Student: The target is serine O-acetyltransferase from the Terrabacteria group, possibly a single domain of it: MSGKASIGEQCTIMHQVTIGVDELKNNKAPVIGNNVFIGAGAKIIGNITVGNNVVIGAGAIVTKSVPNGKTVVGINRIIEQSNG

The starting minibinder is: SASFILDKDSKDPGKYKIKLTKKSMKKLKKLTITGADTDTGETFTATIKFKKKGKKAKATVTQKGNGTLTKNSDNEFTLTLPKSFNMLTFNNDS

Predicted complex (target, then binder):
């Protein structure tokens, strides 16, 4: 229970996926909801919650909680800084 | 690319069903599942190897450590991990 990674129903797992604690902070692993797509090479790390119907893009490094229905993309994404 | 579906058991939080499509089974040579308790160093490793047999793929399981991977059929398995495991890694090899 304490610290265990939890993955819900109907999740699609691609290759080279890691889900686990951030050893430098605490021993609570991620809690992942239902109908989540986890792209190849994605890492989901730390005491976070990933909501339902989330898409985690290939190579994404997920260290912050993700609301239901969102898409997370990798660190290399170039983002416009206006309004944002 | 090769993928699998992971379904948490509704009654046992330490138990998951792993399901593969026929397409994924034909593309995969092996699937390696690793779990760990980073506090104690305890580990579990299971490997599912797929061999072509006619139009179908046959799966065989080898495993080591504290946990179980049970073959339900060539495309469906049950994974049971200790409650303390806080790291999971899935590696697919085509």
């Amino acid at each position: 229970m304490s610290g265990k990674a939890s993955i819900g129903e109907q999740c699609t797992i691609m290759h080279q996926v890691t889900i686990g604690v951030d050893e430098l902070k605490n021993n609570k692993a991620p809690v992942i909801g239902n109908n989540v797509f986890i792209g190849a090479g994605a890492k989901i790390i730390g005491n976070i919650t990933v909501g339902n119907n989330v898409v985690i893009g290939a190579g994404a490094i997920v260290t912050k909680s993700v609301p239901n229905g969102k898409t997370v993309v990798g660190i290399n994404r170039i983002i416009e800084q206006s309004n944002g | 690319s090769a993928s699998f579906i992971l379904d948490k058991d509704s009654k046992d939080p330490g138990k998951y069903k792993i399901k593969l499509t026929k397409k994924s089974m034909k593309k995969l040579k092996k699937l390696t599942i690793t779990g760990a308790d980073t506090d104690t160093g305890e580990t579990f490793t299971a490997t599912i190897k797929f061999k072509k047999k006619g139009k179908k793929a046959k799966a065989t399981v080898t495993q080591k450590g504290n946990g179980t991977l049970t073959k339900n059929s060539d495309n469906e398995f049950t994974l049971t991990l200790p409650k303390s495991f806080n790291m999971l890694t899935f590696n697919n090899d085509s």

Tutor: Every structure and binding effect here is a prediction from modelled interfaces, not a measurement.

Student: Is the variant with N86P and N91D a weaker or stronger partner for the target?

Tutor: Weaker, the predictions suggest. In the starting design, our incumbent, Asn86 rests against target Val21 and shares a backbone hydrogen bond with it, while Asn91 only grazes target Gln16. The mutant has no reliable pose, and either change could be responsible.

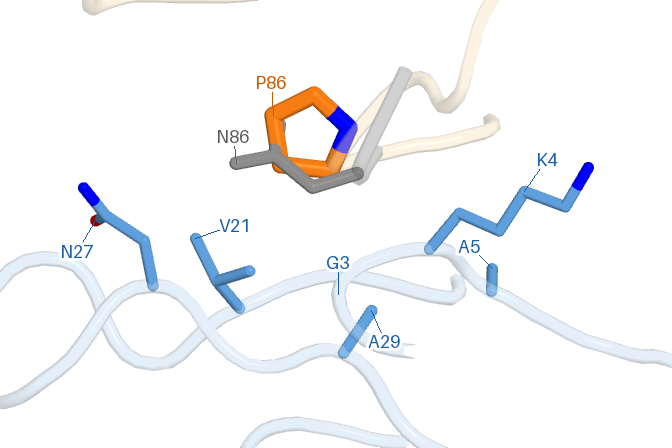
N86P near target Val21 and Asn27, with the old side chain gray, the new one orange and target residues blue. In every panel, a dashed line is a polar contact in that particular model; the text counts only contacts that most of the models share.

Student: Briefly: D39Y with N92M, and binding?

Tutor: They are predicted to impair it greatly. Binder Asp39 hydrogen-bonds to target Asn27 from a loop, and Asn92 lies against target His15. Both give way to larger, less polar residues, but the mutant's placement is uncertain and the pair can't be separated here.

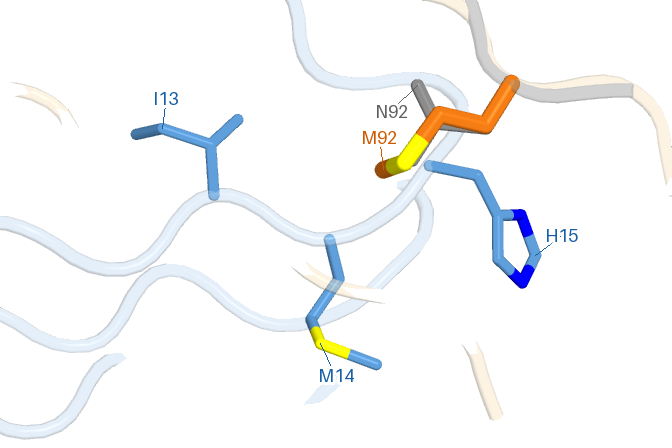
N92M, overlaid on the incumbent's pose, near target Met14 and His15.

Student: Up, down, or flat: binding after P82Q and F85R?

Tutor: Far down, as modelled. Binder loop residues Pro82 and Phe85 only brush the target around Lys4, and no dependable pose emerges for their replacements. Losing proline's rigidity or putting a positive charge near that lysine might hurt.

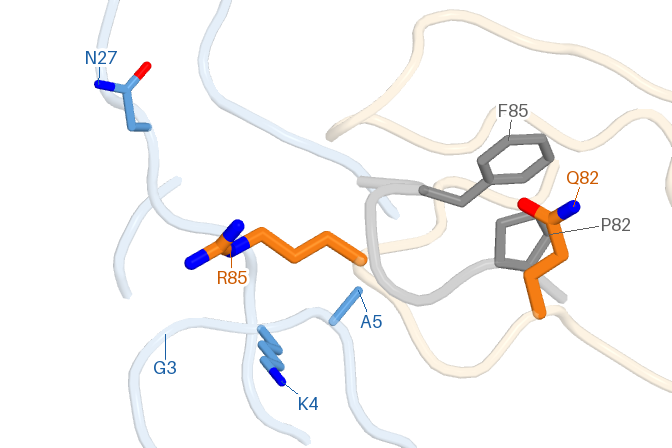
P82Q and F85R near target Gly3, Lys4 and Ala5.

Student: I'm curious whether F90Y leaves the target bound more firmly than the incumbent does.

Tutor: No, much less firmly in the prediction. Binder Phe90 nestles against target Ile7 and Ile13, while its backbone pairs with target Gln16 and Val17. Tyrosine's position is unresolved, but I infer that its hydroxyl suits this greasy patch poorly.

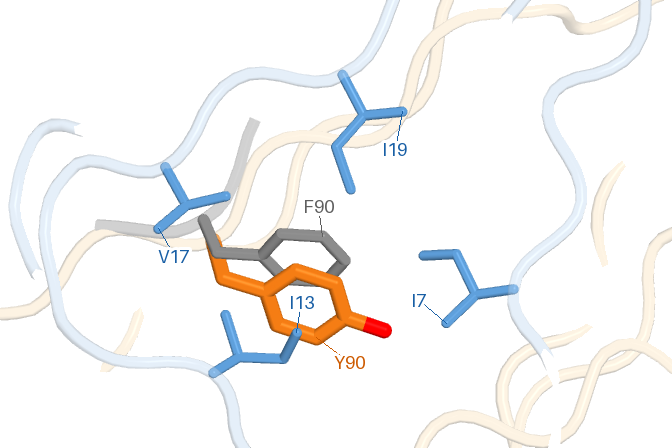
F90Y, overlaid on the incumbent's pose, among target Ile7, Ile13, Val17 and Ile19.

Student: Assess whether M87Q damages binding.

Tutor: It does; predicted binding suffers. Binder Met87 lies over target Gly20, where the absent side chain exposes flat backbone. Glutamine is similar in length but polar, so it may cover that surface less well, though the model can't place this mutant with confidence.

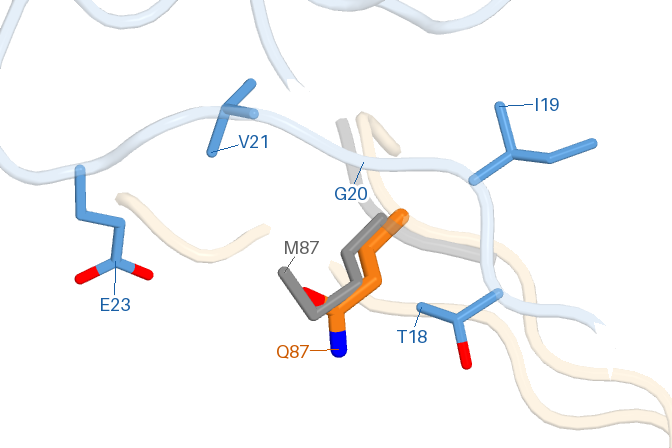
M87Q near target Thr18, Gly20 and Val21.

Student: What does D39Y alone do to the strength of the complex?

Tutor: It weakens the modelled complex sharply, so this change could account for the earlier pair's loss without N92M. A bulky ring replaces the small carboxylate that bonds to target Asn27. It may not fit, but there is no trustworthy pose to check.

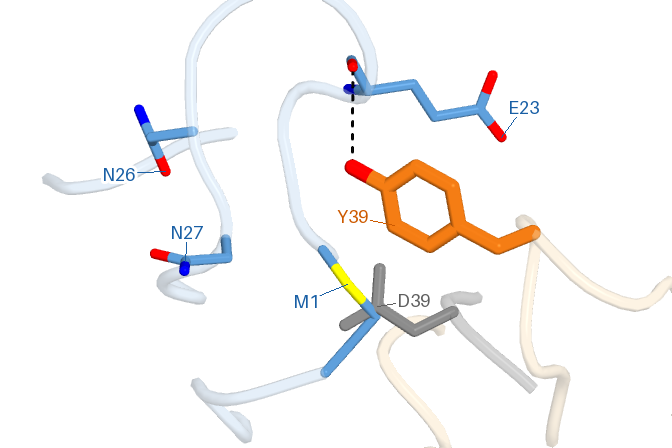
D39Y near target Glu23, Asn26 and Asn27.

Student: Is the S1M variant a weaker or stronger partner?

Tutor: Much weaker, by prediction. The binder's terminal Ser1 hardly reaches target Met14, and the mutant's docking is uncertain. The contacts don't explain so large a drop.

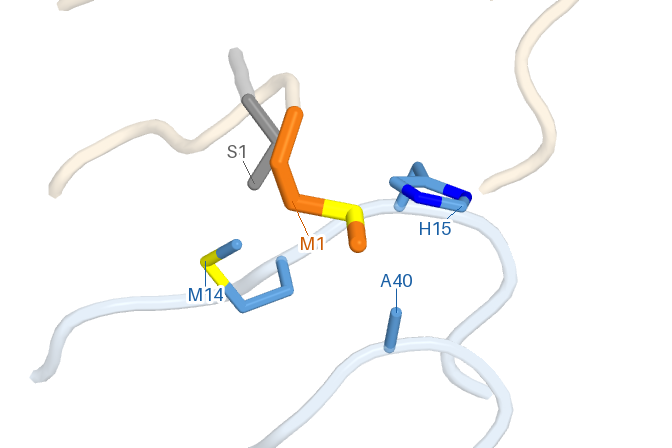
S1M near target Met14 and His15.

Student: Briefly: N86S with M87P, and binding?

Tutor: They impair predicted binding severely, leaving no convincing pose. The original binder residues sit in a strand against target Val21 and Gly20. Proline lacks a backbone NH and tends to disrupt strands, so it is a plausible cause, but serine may contribute.

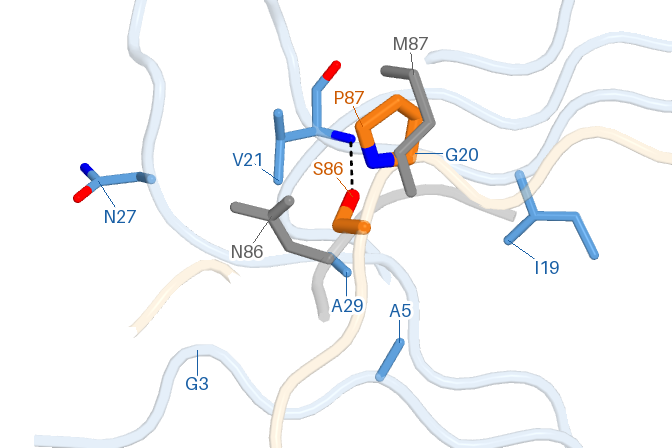
N86S and M87P near target Ile19, Gly20 and Val21.

Student: Up, down, or flat after Y16F?

Tutor: Predicted binding goes steeply down. Binder Tyr16 leans on target Ile7 and hydrogen-bonds to the backbone of target Ala5 and Ile7. The mutant's arrangement is unclear, but phenylalanine lacks only the hydroxyl, which suggests those bonds matter.

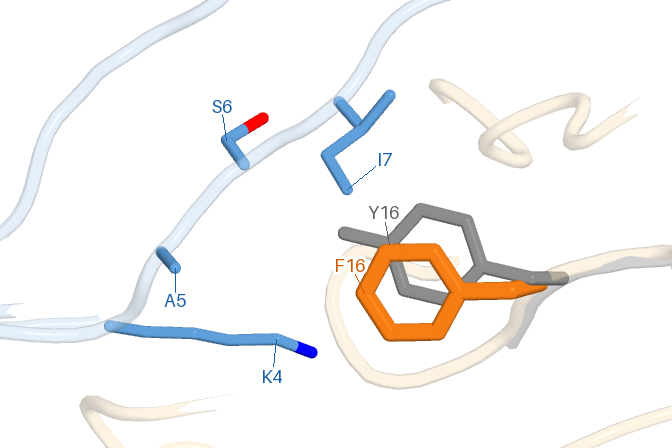
Y16F, overlaid on the incumbent's pose, near target Ala5 and Ile7.

Student: Do Y16N and N91H together hold the target more firmly than the incumbent does?

Tutor: No, far less firmly as computed, and with no settled pose. Asparagine is polar but probably too short to replace binder Tyr16's bonds and packing, which would fit a need for both ring and hydroxyl. The change at lightly engaged binder Asn91 clouds that inference.

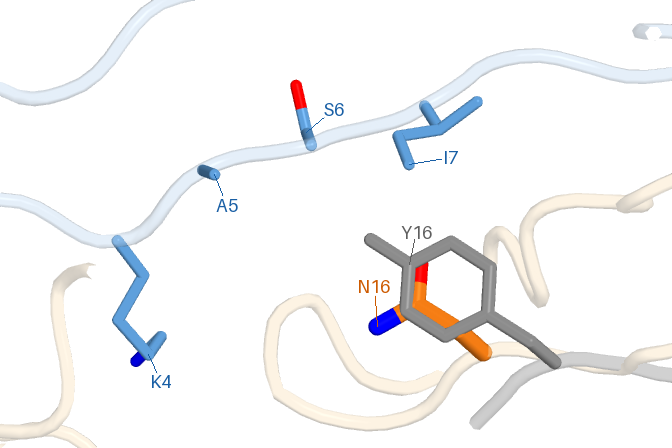
Y16N near target Ala5, Ser6 and Ile7.

Student: Assess whether K83T damages binding.

Tutor: It does, in the model. Binder Lys83 sits in a loop and only skims target Lys4. The threonine mutant can't be positioned reliably, and so faint a contact offers no explanation.

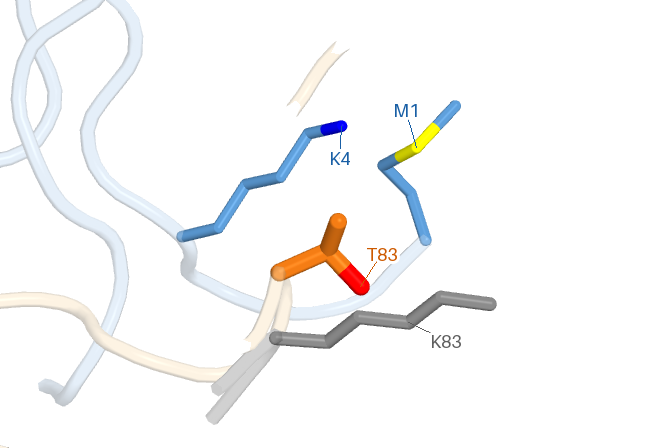
K83T near target Met1 and Lys4.

Student: What does D39N do to the strength of the complex?

Tutor: It is predicted to weaken it greatly, with the binding mode left in doubt. Asparagine keeps binder Asp39's size and could in principle still bond to target Asn27. Since tyrosine also loses, I suspect the carboxylate itself matters.

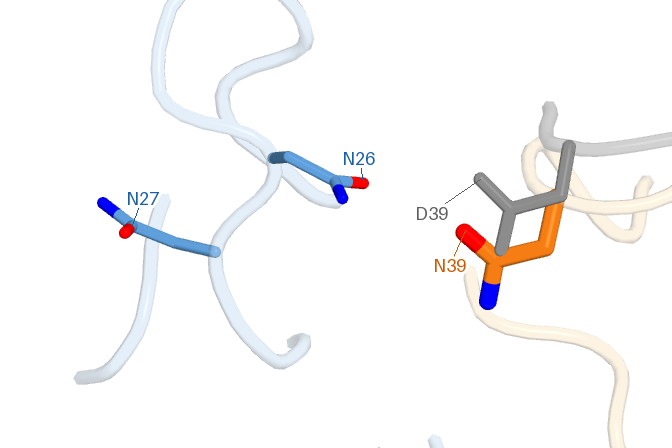
D39N near target Asn26 and Asn27.

Student: Is the variant with K83Q and N86W a weaker or stronger partner?

Tutor: Far weaker, it appears from the modelling. Tryptophan might crowd the spot where binder Asn86 meets target Val21, while glutamine replaces the lysine near target Lys4. With two changes and no credible pose, I can't assign the loss.

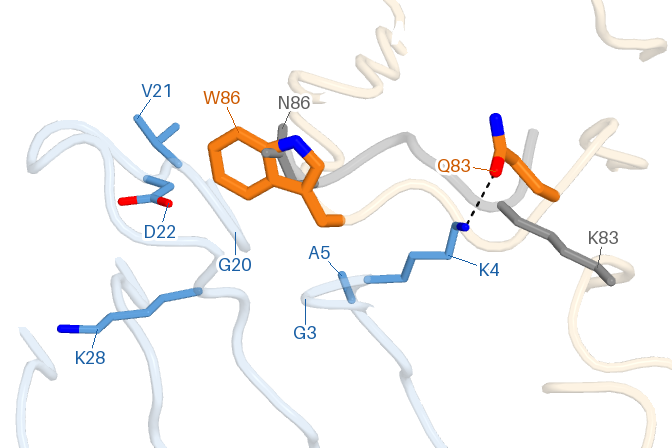
K83Q and N86W near target Lys4, Gly20 and Val21.

Student: Briefly: K83P and binding?

Tutor: It impairs predicted binding, and again the pose is doubtful. Every replacement of binder Lys83 has lost ground despite its marginal contact with target Lys4. Lysine may support the binder's own loop, but the contacts don't say.

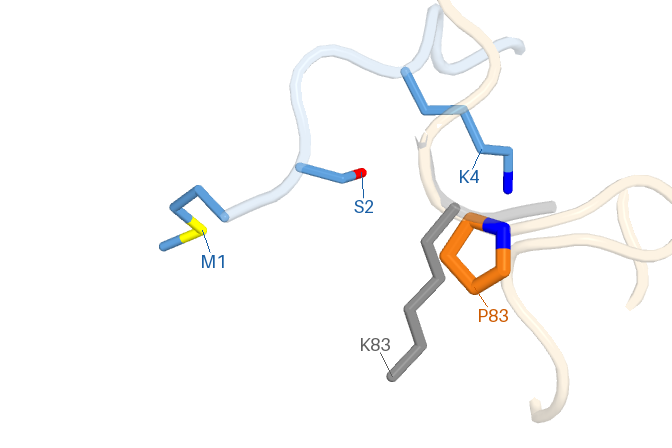
K83P near target Ser2 and Lys4.

Student: Up, down, or flat after D7S and G14D?

Tutor: Far up, in the prediction. Binder Asp7 rests on target Gln10 and bonds to its side chain and backbone. Ser7 keeps the bond to the backbone and settles against target Glu9. Binder Gly14 scarcely meets target Lys4, whereas Asp14 forms a salt bridge with it.

Removing a negative charge beside glutamate and adding one beside lysine both make sense, though neither is tested alone. This mutant becomes the incumbent.

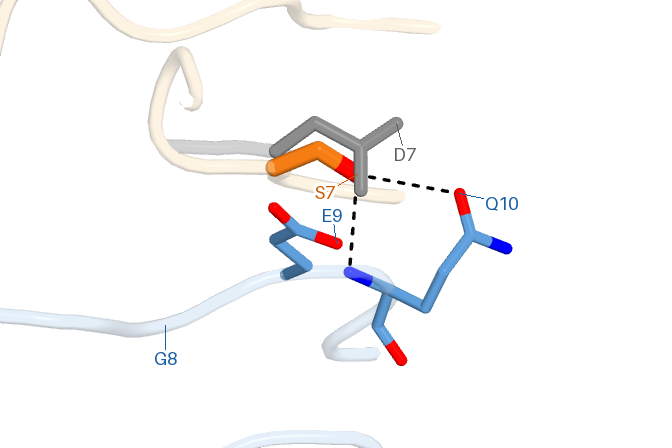
D7S near target Gly8, Glu9 and Gln10.

Student: Does adding M87L leave the target bound more firmly than this incumbent does?

Tutor: No, about as firmly, by prediction. Leucine trades methionine's packing on target Gly20 for glancing contact with target Thr18, Ile19 and Gly20, while binder Asn86 gains contact with target Ser2. Given glutamine's earlier loss, the position may prefer a nonpolar side chain. Met87 stays.

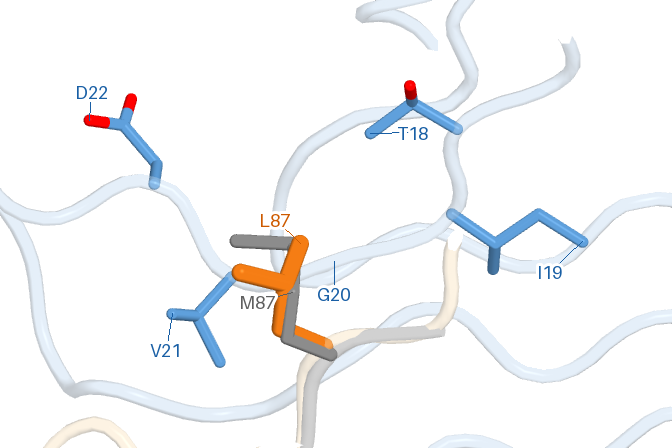
M87L near target Thr18, Ile19 and Gly20.

Student: Assess whether N92M, without D39Y, damages binding.

Tutor: It doesn't; predicted binding improves. Binder Asn92 lies against target His15 only. Met92 keeps that contact, reaches target Met14 and adds a hydrogen bond from its backbone to His15. A longer, flexible, nonpolar chain probably covers this patch better. The incumbent now carries N92M alongside D7S and G14D.

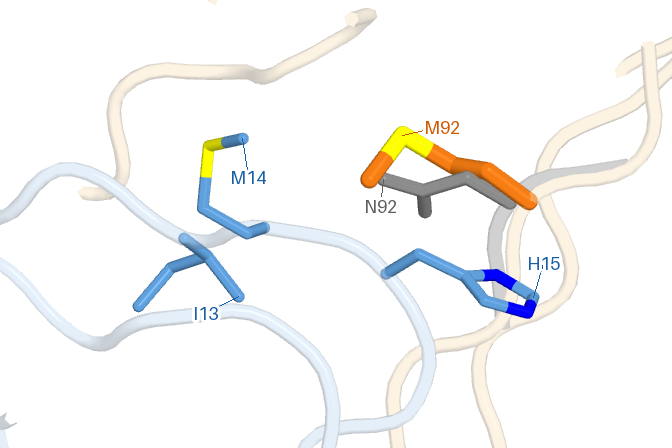
N92M near target Ile13, Met14 and His15.

Student: What does N86P alone do to the strength of this complex?

Tutor: It weakens the predicted complex. Proline keeps the packing and backbone bond with target Val21 but loses the hydrogen bond that Asn86 now makes to target Ser2. Binder Pro13 and Phe85 also lose their backbone bonds to target Lys4 and Ala5, and binder Thr38 leaves Val21. Proline seems to unsettle the neighbourhood, so Asn86 stays.

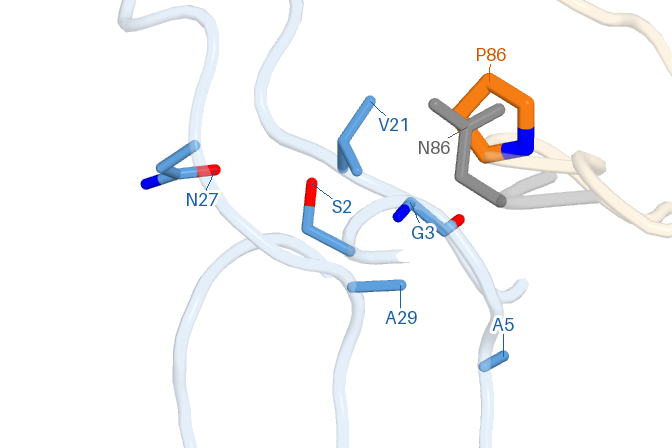
N86P near target Ser2, Ala5 and Val21.

Student: Which design comes out best overall?

Tutor: The one with D7S, G14D and N92M, predicted to bind far better than the start, with a confidently modelled interface: SASFILSKDSKDPDKYKIKLTKKSMKKLKKLTITGADTDTGETFTATIKFKKKGKKAKATVTQKGNGTLTKNSDNEFTLTLPKSFNMLTFNMDS

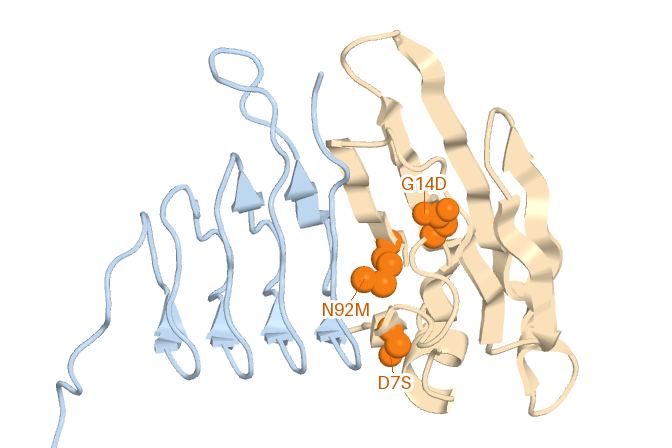
The final complex, with the target pale blue, the binder pale orange and the changed side chains as orange spheres.

Student: So what does this target want from a binder?

Tutor: The predictions favor two binder strands that pair with the target's backbone: positions 4 to 8 along target Gly8 to Ile13, and 86 to 92 along target His15 to Val21. Binder Phe4, Leu6 and Phe90 supply nonpolar cover for target Ile7 and Ile13, and Tyr16 adds a ring and a hydroxyl at Ile7. Methionine or leucine suits binder position 87, and methionine suits 92.

At the edges, they favor binder Ser7 and Asp14 as a pair, facing target Glu9 and Lys4. They also favor keeping binder Asp39 and Asn86, both bonded to target Ser2 in the final model.

They disfavor a hydroxyl on binder Phe90, removing Tyr16's hydroxyl, asparagine or tyrosine at 39, glutamine at 87 and proline at 86. Binder Ser1 and Lys83 also look worth keeping, for reasons the contacts don't reveal. Most losing mutants lack a reliable pose, so the chemistry behind these cautions remains inference.